# Reading the interface of a minibinder and an N-acetyltransferase domain

The target, an N-acetyltransferase domain-containing protein from the Patescibacteria group: MDKNYIIMNSIVIEKPTLDDVDTMFIWGEATPYLWATEETKWYPKDSIVRWITDPKDDVLLVARVNGKLAGMCMTNVLRDWALCTGLYVDEPYRKKGVGKKLIEEATYQLQKKGIPGMDLVVEVDNPNAVAFYKSCGFVQGYMFHWMYKPFTA

The starting design, a minibinder of 92 residues: SEERVRAIFEKYAEKILEILEESPRLKKSKFSRAELRQIAKALLMLRFRLPRELPTVVAGFKAMRQALNELDQDEKEKIADAFDEMRAELKS

Predicted starting complex, target first:
Amino acid sequence: MDKNYIIMNSIVIEKPTLDDVDTMFIWGEATPYLWATEETKWYPKDSIVRWITDPKDDVLLVARVNGKLAGMCMTNVLRDWALCTGLYVDEPYRKKGVGKKLIEEATYQLQKKGIPGMDLVVEVDNPNAVAFYKSCGFVQGYMFHWMYKPFTA
Amino acid sequence: SEERVRAIFEKYAEKILEILEESPRLKKSKFSRAELRQIAKALLMLRFRLPRELPTVVAGFKAMRQALNELDQDEKEKIADAFDEMRAELKS
Repeated sequence: MDKNYIIMNSIVIEKPTLDDVDTMFIWGEATPYLWATEETKWYPKDSIVRWITDPKDDVLLVARVNGKLAGMCMTNVLRDWALCTGLYVDEPYRKKGVGKKLIEEATYQLQKKGIPGMDLVVEVDNPNAVAFYKSCGFVQGYMFHWMYKPFTA
Repeated sequence: SEERVRAIFEKYAEKILEILEESPRLKKSKFSRAELRQIAKALLMLRFRLPRELPTVVAGFKAMRQALNELDQDEKEKIADAFDEMRAELKS
């Protein structure tokens, strides 16, 4: 069997199933760059279940490498606008094209919906993520800085 | 014109805030009204790539991801309607 053919078929991008919920929750709860706030953190399991069960126009994807869950990409759709609200690749599968394949499939499905692009936000102190998204064809938008003035005693 | 764009932005930020405040699932969230306003503004700024001179809503950018997941389709359609209305006003 051709070694390249086996390698090319090792990454599958597909819809999540309910069997994926526990892992998706654990990944999100352990990954601060995905959190809404320090207090709220990641999505509750019930929200993940509802989203998988009835995604409507949203594009929910997981990656499997040789059948093992390797990553996730979640994109919210509001009519003609899309916001990627989470992208995660598990550590053993990083730097192997999993994240790029997730983005490529999301792009394909959004294009089929007639949506002209996909937005996301990422913290400026995450340079690996910024470099990754640029490699996927994202154009960096405006940057914002939080300014804080502590009052001295 | 910058003054006009700011007025349109604030008008639609308040419309989206009202939609967020009425969401049953967002009422269970710990977002304050001020945080919901930041979410509303972040949605508009990102949707329309508004100039950086407009108010900064850093916390809203992170929080809007979860807020969108908690909205039902009817609520998302109302926000999409607000986007379409704002686009039309910005063009005029």

Let's begin with the site. On the target, L78, W81, L83 and V121 formed a hydrophobic patch, bordered by the charges of R79, D80 and D119. The site also took in a loop running from W35 to P44 and a helix carrying S47, R50 and W51. The binder's helix 4 stretched from the patch to that loop and helix, while its helices 3 and 5 met the target around W81.

All structures and effects on binding here were computed predictions, with nothing measured. Each trial was made on the best design so far, which I'll call the working design, and compared with it.

## Along helices 4 and 5

The first trial, L68V, left predicted affinity about where it was. From binder helix 4, the leucine had rested against target N76, L78 and L83. The shorter valine no longer reached L78, while binder N69 gained hydrogen bonds to target Y43 and N76, which may have offset the loss. The starting design remained the working design.

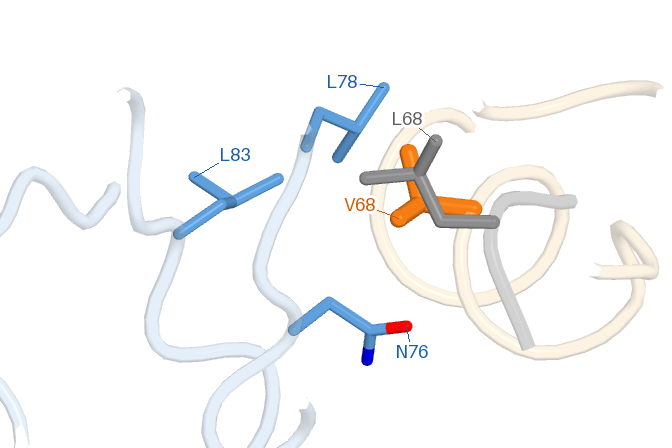
L68V beside target N76, L78 and L83, with the old side chain in gray, the new one in orange and target residues in blue. These views use one predicted model apiece and draw its polar contacts as dashes; the discussion ignores those that don't recur across predictions.

K76I, in helix 5, made no appreciable difference to predicted affinity. The lysine had formed a salt bridge with target D58 and a hydrogen bond with target N76. Isoleucine could do neither, but it stayed against target L78 and reached K56. Exposed polar contacts often bring little net gain because water competes for them, and that may have applied here. The lysine stayed.

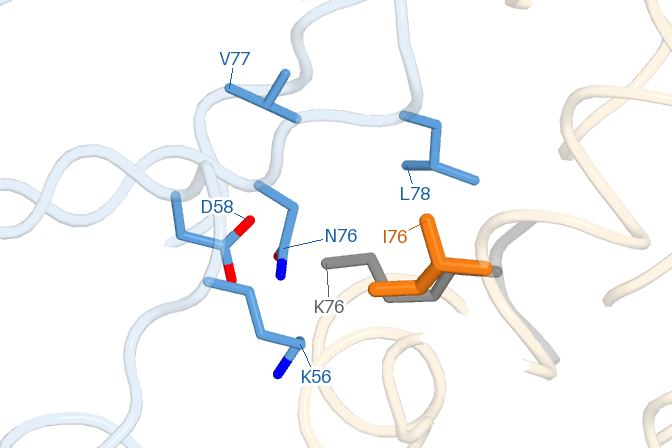
K76I with target K56, D58, N76 and L78.

With N69E, in helix 4, predicted affinity held steady. Both side chains lay against target Y43 and W51, and a backbone hydrogen bond to target R50 gave way to a salt bridge. Perhaps the new pairing only repaid the cost of putting a charge beside aromatic rings. The change was not kept.

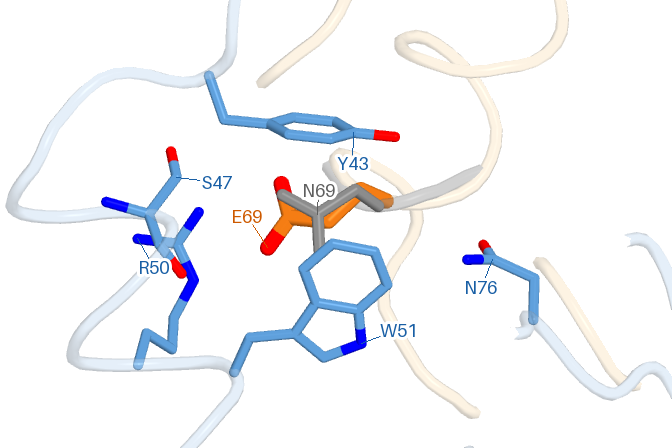
N69E among target Y43, R50 and W51.

Next came D84E, and predicted affinity was essentially unchanged. In helix 5, the longer glutamate lost the salt bridge to target R79 and remained near the negative charge of target D80. Binder R87 also lost its pairing with D80. Those bridges appeared dispensable, though the working design retained its aspartate.

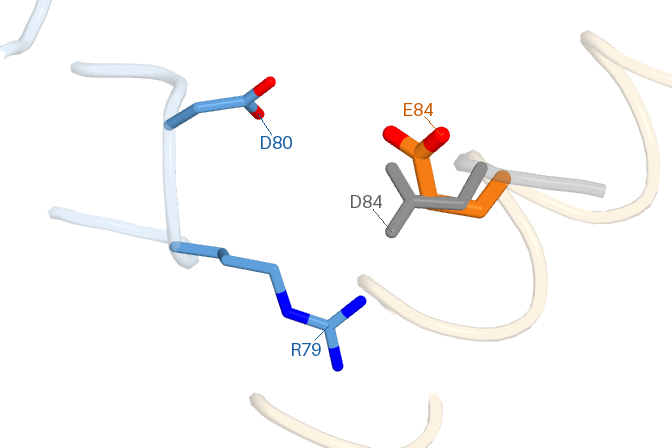
D84E next to target R79 and D80.

F83W neither increased nor decreased predicted affinity to any clear degree. The larger ring on helix 5 met target L78 and W81, just as phenylalanine had. Nearby contacts shifted both ways, with binder L68 reaching target W81 and binder M64 leaving target V121. The extra bulk seemed to offer no net benefit and was not carried forward.

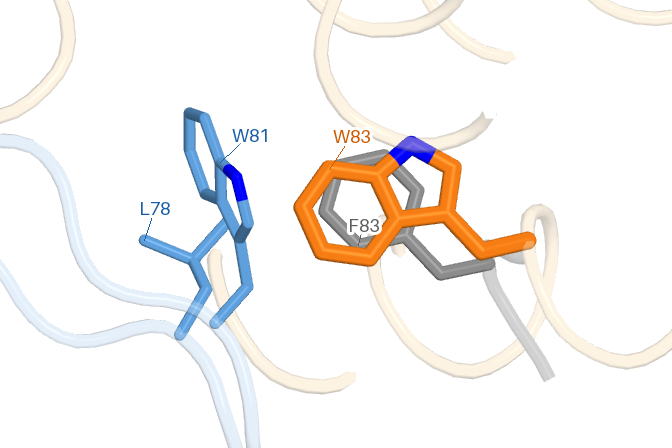
F83W facing target L78 and W81.

Back in helix 4, E70Q gave much the same predicted affinity. The glutamate had made a hydrogen bond to target S47 and a salt bridge to R50, whereas neutral glutamine only grazed them. New hydrogen bonds from binder N69 to target N76 and T85 may have compensated. The glutamate remained.

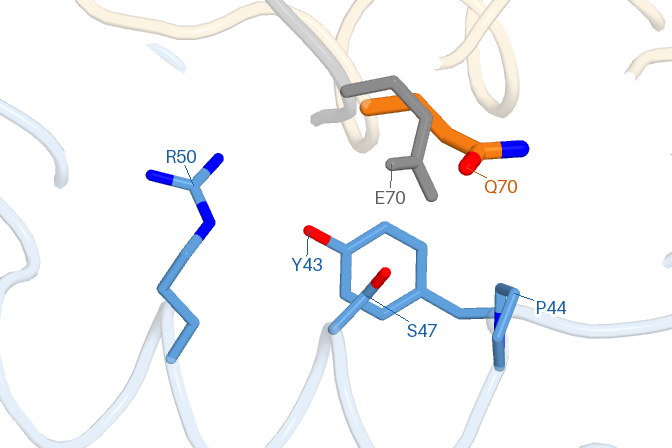
E70Q near target Y43, S47 and R50.

Predicted affinity also stayed level with Q73A, which was set aside. Alanine at this helix 5 position still touched target K56, suggesting that the contact did not require glutamine's length or its amide. Binder N69 again picked up hydrogen bonds, here to target Y43, N76 and T85.

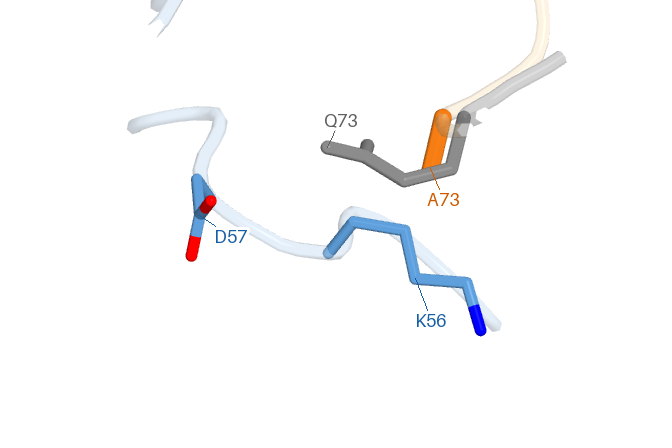
Q73A alongside target K56 and D57.

F83Q had little effect on predicted affinity. You might have expected a cost, since polar glutamine made only glancing contact with target L78 and W81, where the ring had rested. Taken with the tryptophan trial, this suggested that binder position 83 contributed less than its placement implied. Phenylalanine stayed.

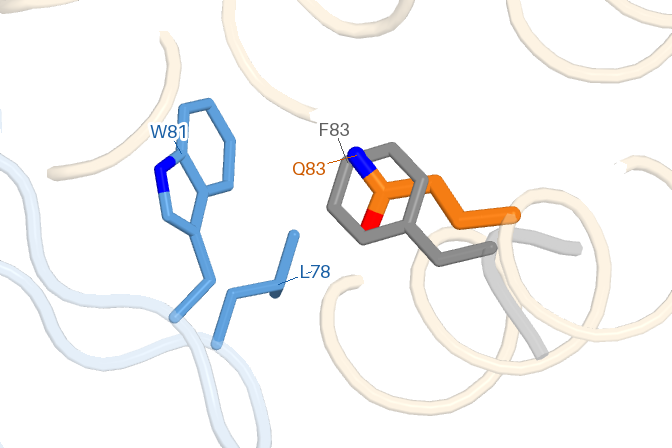
F83Q with target L78 and W81.

The charge reversal E77R left predicted affinity roughly unaltered. This helix 5 glutamate had paired with target R79 while sitting close to the like charge of target D57. Arginine gave up both the attraction and the repulsion and only brushed R79, so the effects may have cancelled. The working design was still the starting sequence.

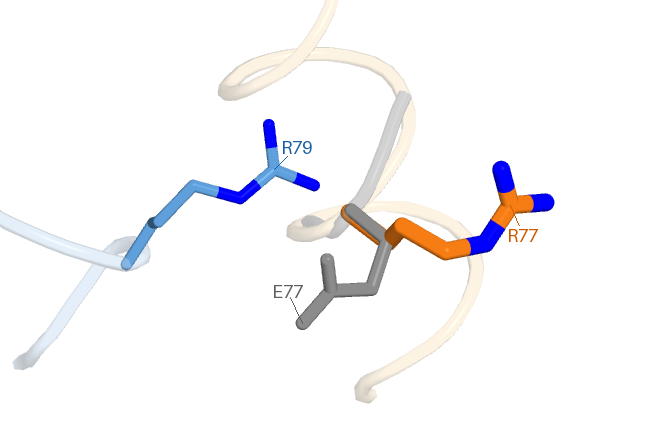
E77R beside target R79.

## Helix 3, the following loop and helix 5

L46P caused a large decrease in predicted affinity. The leucine, in helix 3, had sat against target W81 and D119. The variant could not be placed reliably on the target, so there were no new contacts to read. Proline lacks the backbone amide hydrogen that a helix uses for hydrogen bonding, and it plausibly distorted helix 3 as well as removing the leucine's packing. The change was dropped.

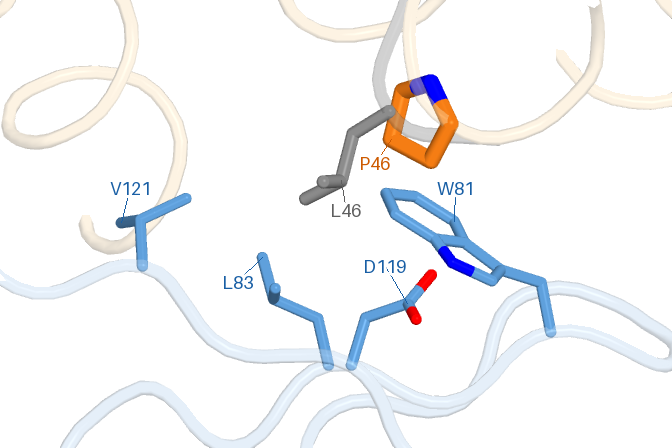
L46P with target W81, L83, D119 and V121.

With R49V/R87H, predicted affinity decreased sharply. Binder R49, in the loop after helix 3, had formed a salt bridge with target D119, and binder R87, in helix 5, had done so with target D80. Valine and a mostly neutral histidine would be poor partners for those acids, though no dependable binding arrangement emerged to confirm this. The R87 bridge had vanished harmlessly in the D84E trial, which hinted at R49, but neither change was tested alone. Both arginines stayed.

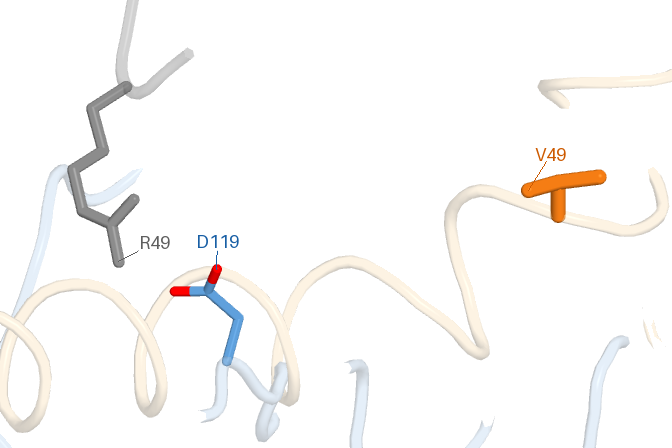
R49V near target D119, with the variant laid onto the earlier design's pose.

L46I/D84P also brought a steep decrease in predicted affinity. The contacts of binder L46 with target W81 and D119, and of binder D84 with target R79, could not be followed because the variant's placement was uncertain. Since glutamate had been tolerated at position 84, proline disrupting helix 5 was a reasonable suspect. Yet the branched isoleucine might also have fitted poorly at position 46, and this trial could not separate them. Neither was kept.

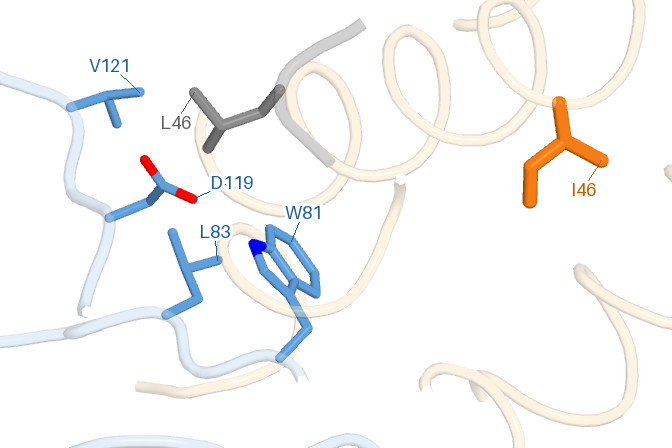
L46I superimposed on the earlier design's pose, with target W81, L83, D119 and V121.

After L50A, predicted affinity was about the same. This loop leucine had only skimmed target Y142, and alanine made no lasting contact, so there was probably little to lose. The working design kept its leucine.

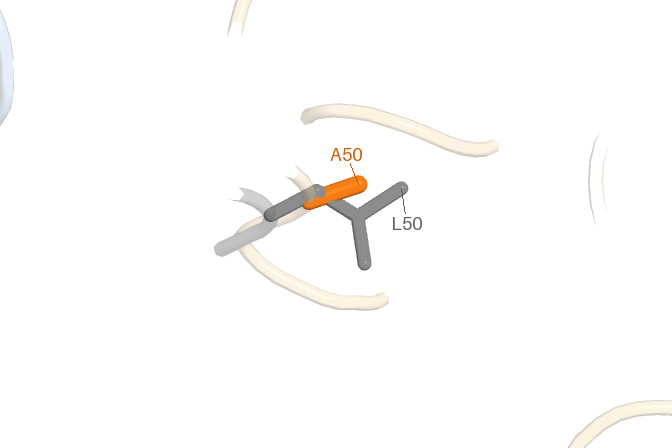
L50A, with no target residue close enough to be drawn.

R52N increased predicted affinity. In the same loop, the arginine had made marginal contact with target F144, and asparagine had no consistent partner on the target. Elsewhere, binder N69 lost its backbone hydrogen bond to target R50. The contacts did not explain the gain. Asparagine might have suited the loop's shape, but that was only a possibility. R52N entered the working design.

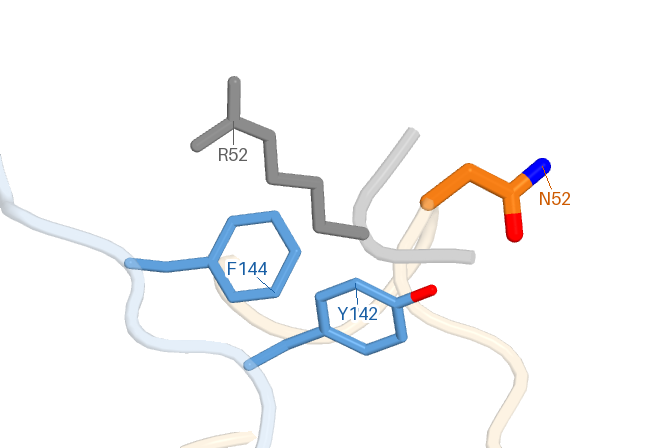
R52N near target Y142 and F144.

## Around the target's W35 to P44 loop and the helix beyond

Q66F, made on top of R52N, produced a further increase in predicted affinity. From helix 4, glutamine had touched target A36 and Y43. Phenylalanine kept those contacts and extended to target T40, while binder N69 gained a backbone hydrogen bond to target W51 and contact with T85. A broad nonpolar ring probably matched the loop's methyl groups and tyrosine ring better than an amide did. This change was carried forward.

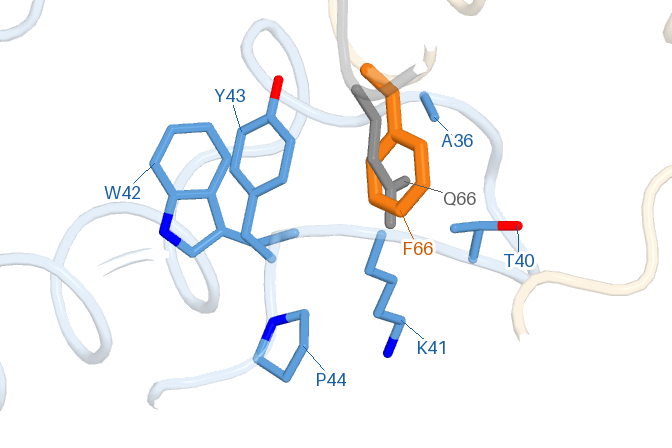
Q66F against the target loop, including A36, T40, W42 and Y43.

Predicted affinity increased with S29Y/F61Y. Binder S29, in a loop, had made no persistent contact, whereas tyrosine reached target T40 and P44. At position 61 in helix 4, either ring lay against target V121. Binder F66 also gained contact with target W42 and a backbone hydrogen bond to Y43, while binder R65 lost its hydrogen bonds to target W35 and Y43, and binder M64 left target V121. The added coverage by Y29 offered a plausible explanation, since aromatic rings often sit well on proline, but neither change was isolated. Both joined the working design.

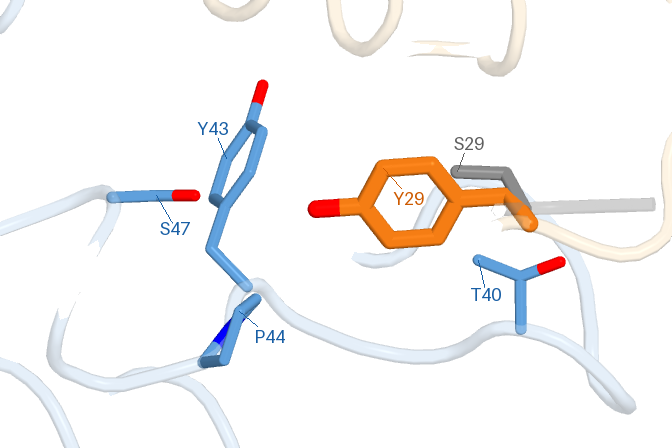
S29Y with target T40, Y43, P44 and S47.

R25K decreased predicted affinity. In helix 2, the arginine had lain against target R50 despite their shared positive charge. Lysine kept the like charge nearby but lost the close contact. The flat guanidinium groups of arginines can stack, so lysine may have retained the repulsion without that compensation. Contacts regained elsewhere, between binder R65 and target Y43 and between binder R87 and target D80, did not make up the difference. The arginine stayed.

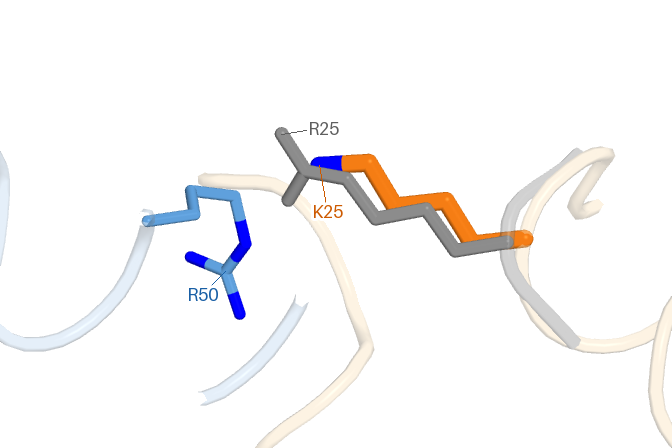
R25K beside target R50.

## The whole interface

The best design carried S29Y/R52N/F61Y/Q66F. It showed a large increase in predicted affinity over the start, and its interface was modelled with confidence.

Its sequence: SEERVRAIFEKYAEKILEILEESPRLKKYKFSRAELRQIAKALLMLRFRLPNELPTVVAGYKAMRFALNELDQDEKEKIADAFDEMRAELKS

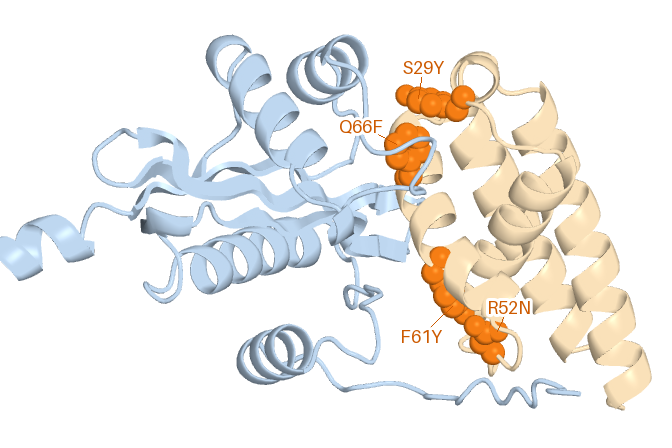
The final complex, with the target in pale blue, the binder in pale orange and the side chains that differ from the start as orange spheres.

So what did this target want from a binder? The predictions favored a nonpolar surface over target L78, W81, L83 and V121, supplied by binder L43, L46, Y61, M64, L68 and I79. Around it, binder R65 and N69 provided hydrogen bonds, and binder R47 and R49 paired with target D80 and D119. Several of these positions were never varied, so their roles rested on the modelled structure alone.

The predictions also favored aromatic coverage of the target's A36 to P44 stretch, most clearly through phenylalanine at binder position 66. Tyrosines at binder positions 29 and 61 were favored as a pair, asparagine over arginine at 52, and arginine over lysine at 25. The single changes tried at binder positions 50, 68, 69, 70, 73, 76, 77, 83 and 84 made little difference, even when a salt bridge came or went. What the predictions argued against was proline in helix 3 at position 46, probably proline in helix 5 at position 84, and replacing the binder's arginines at 49 and 87 together.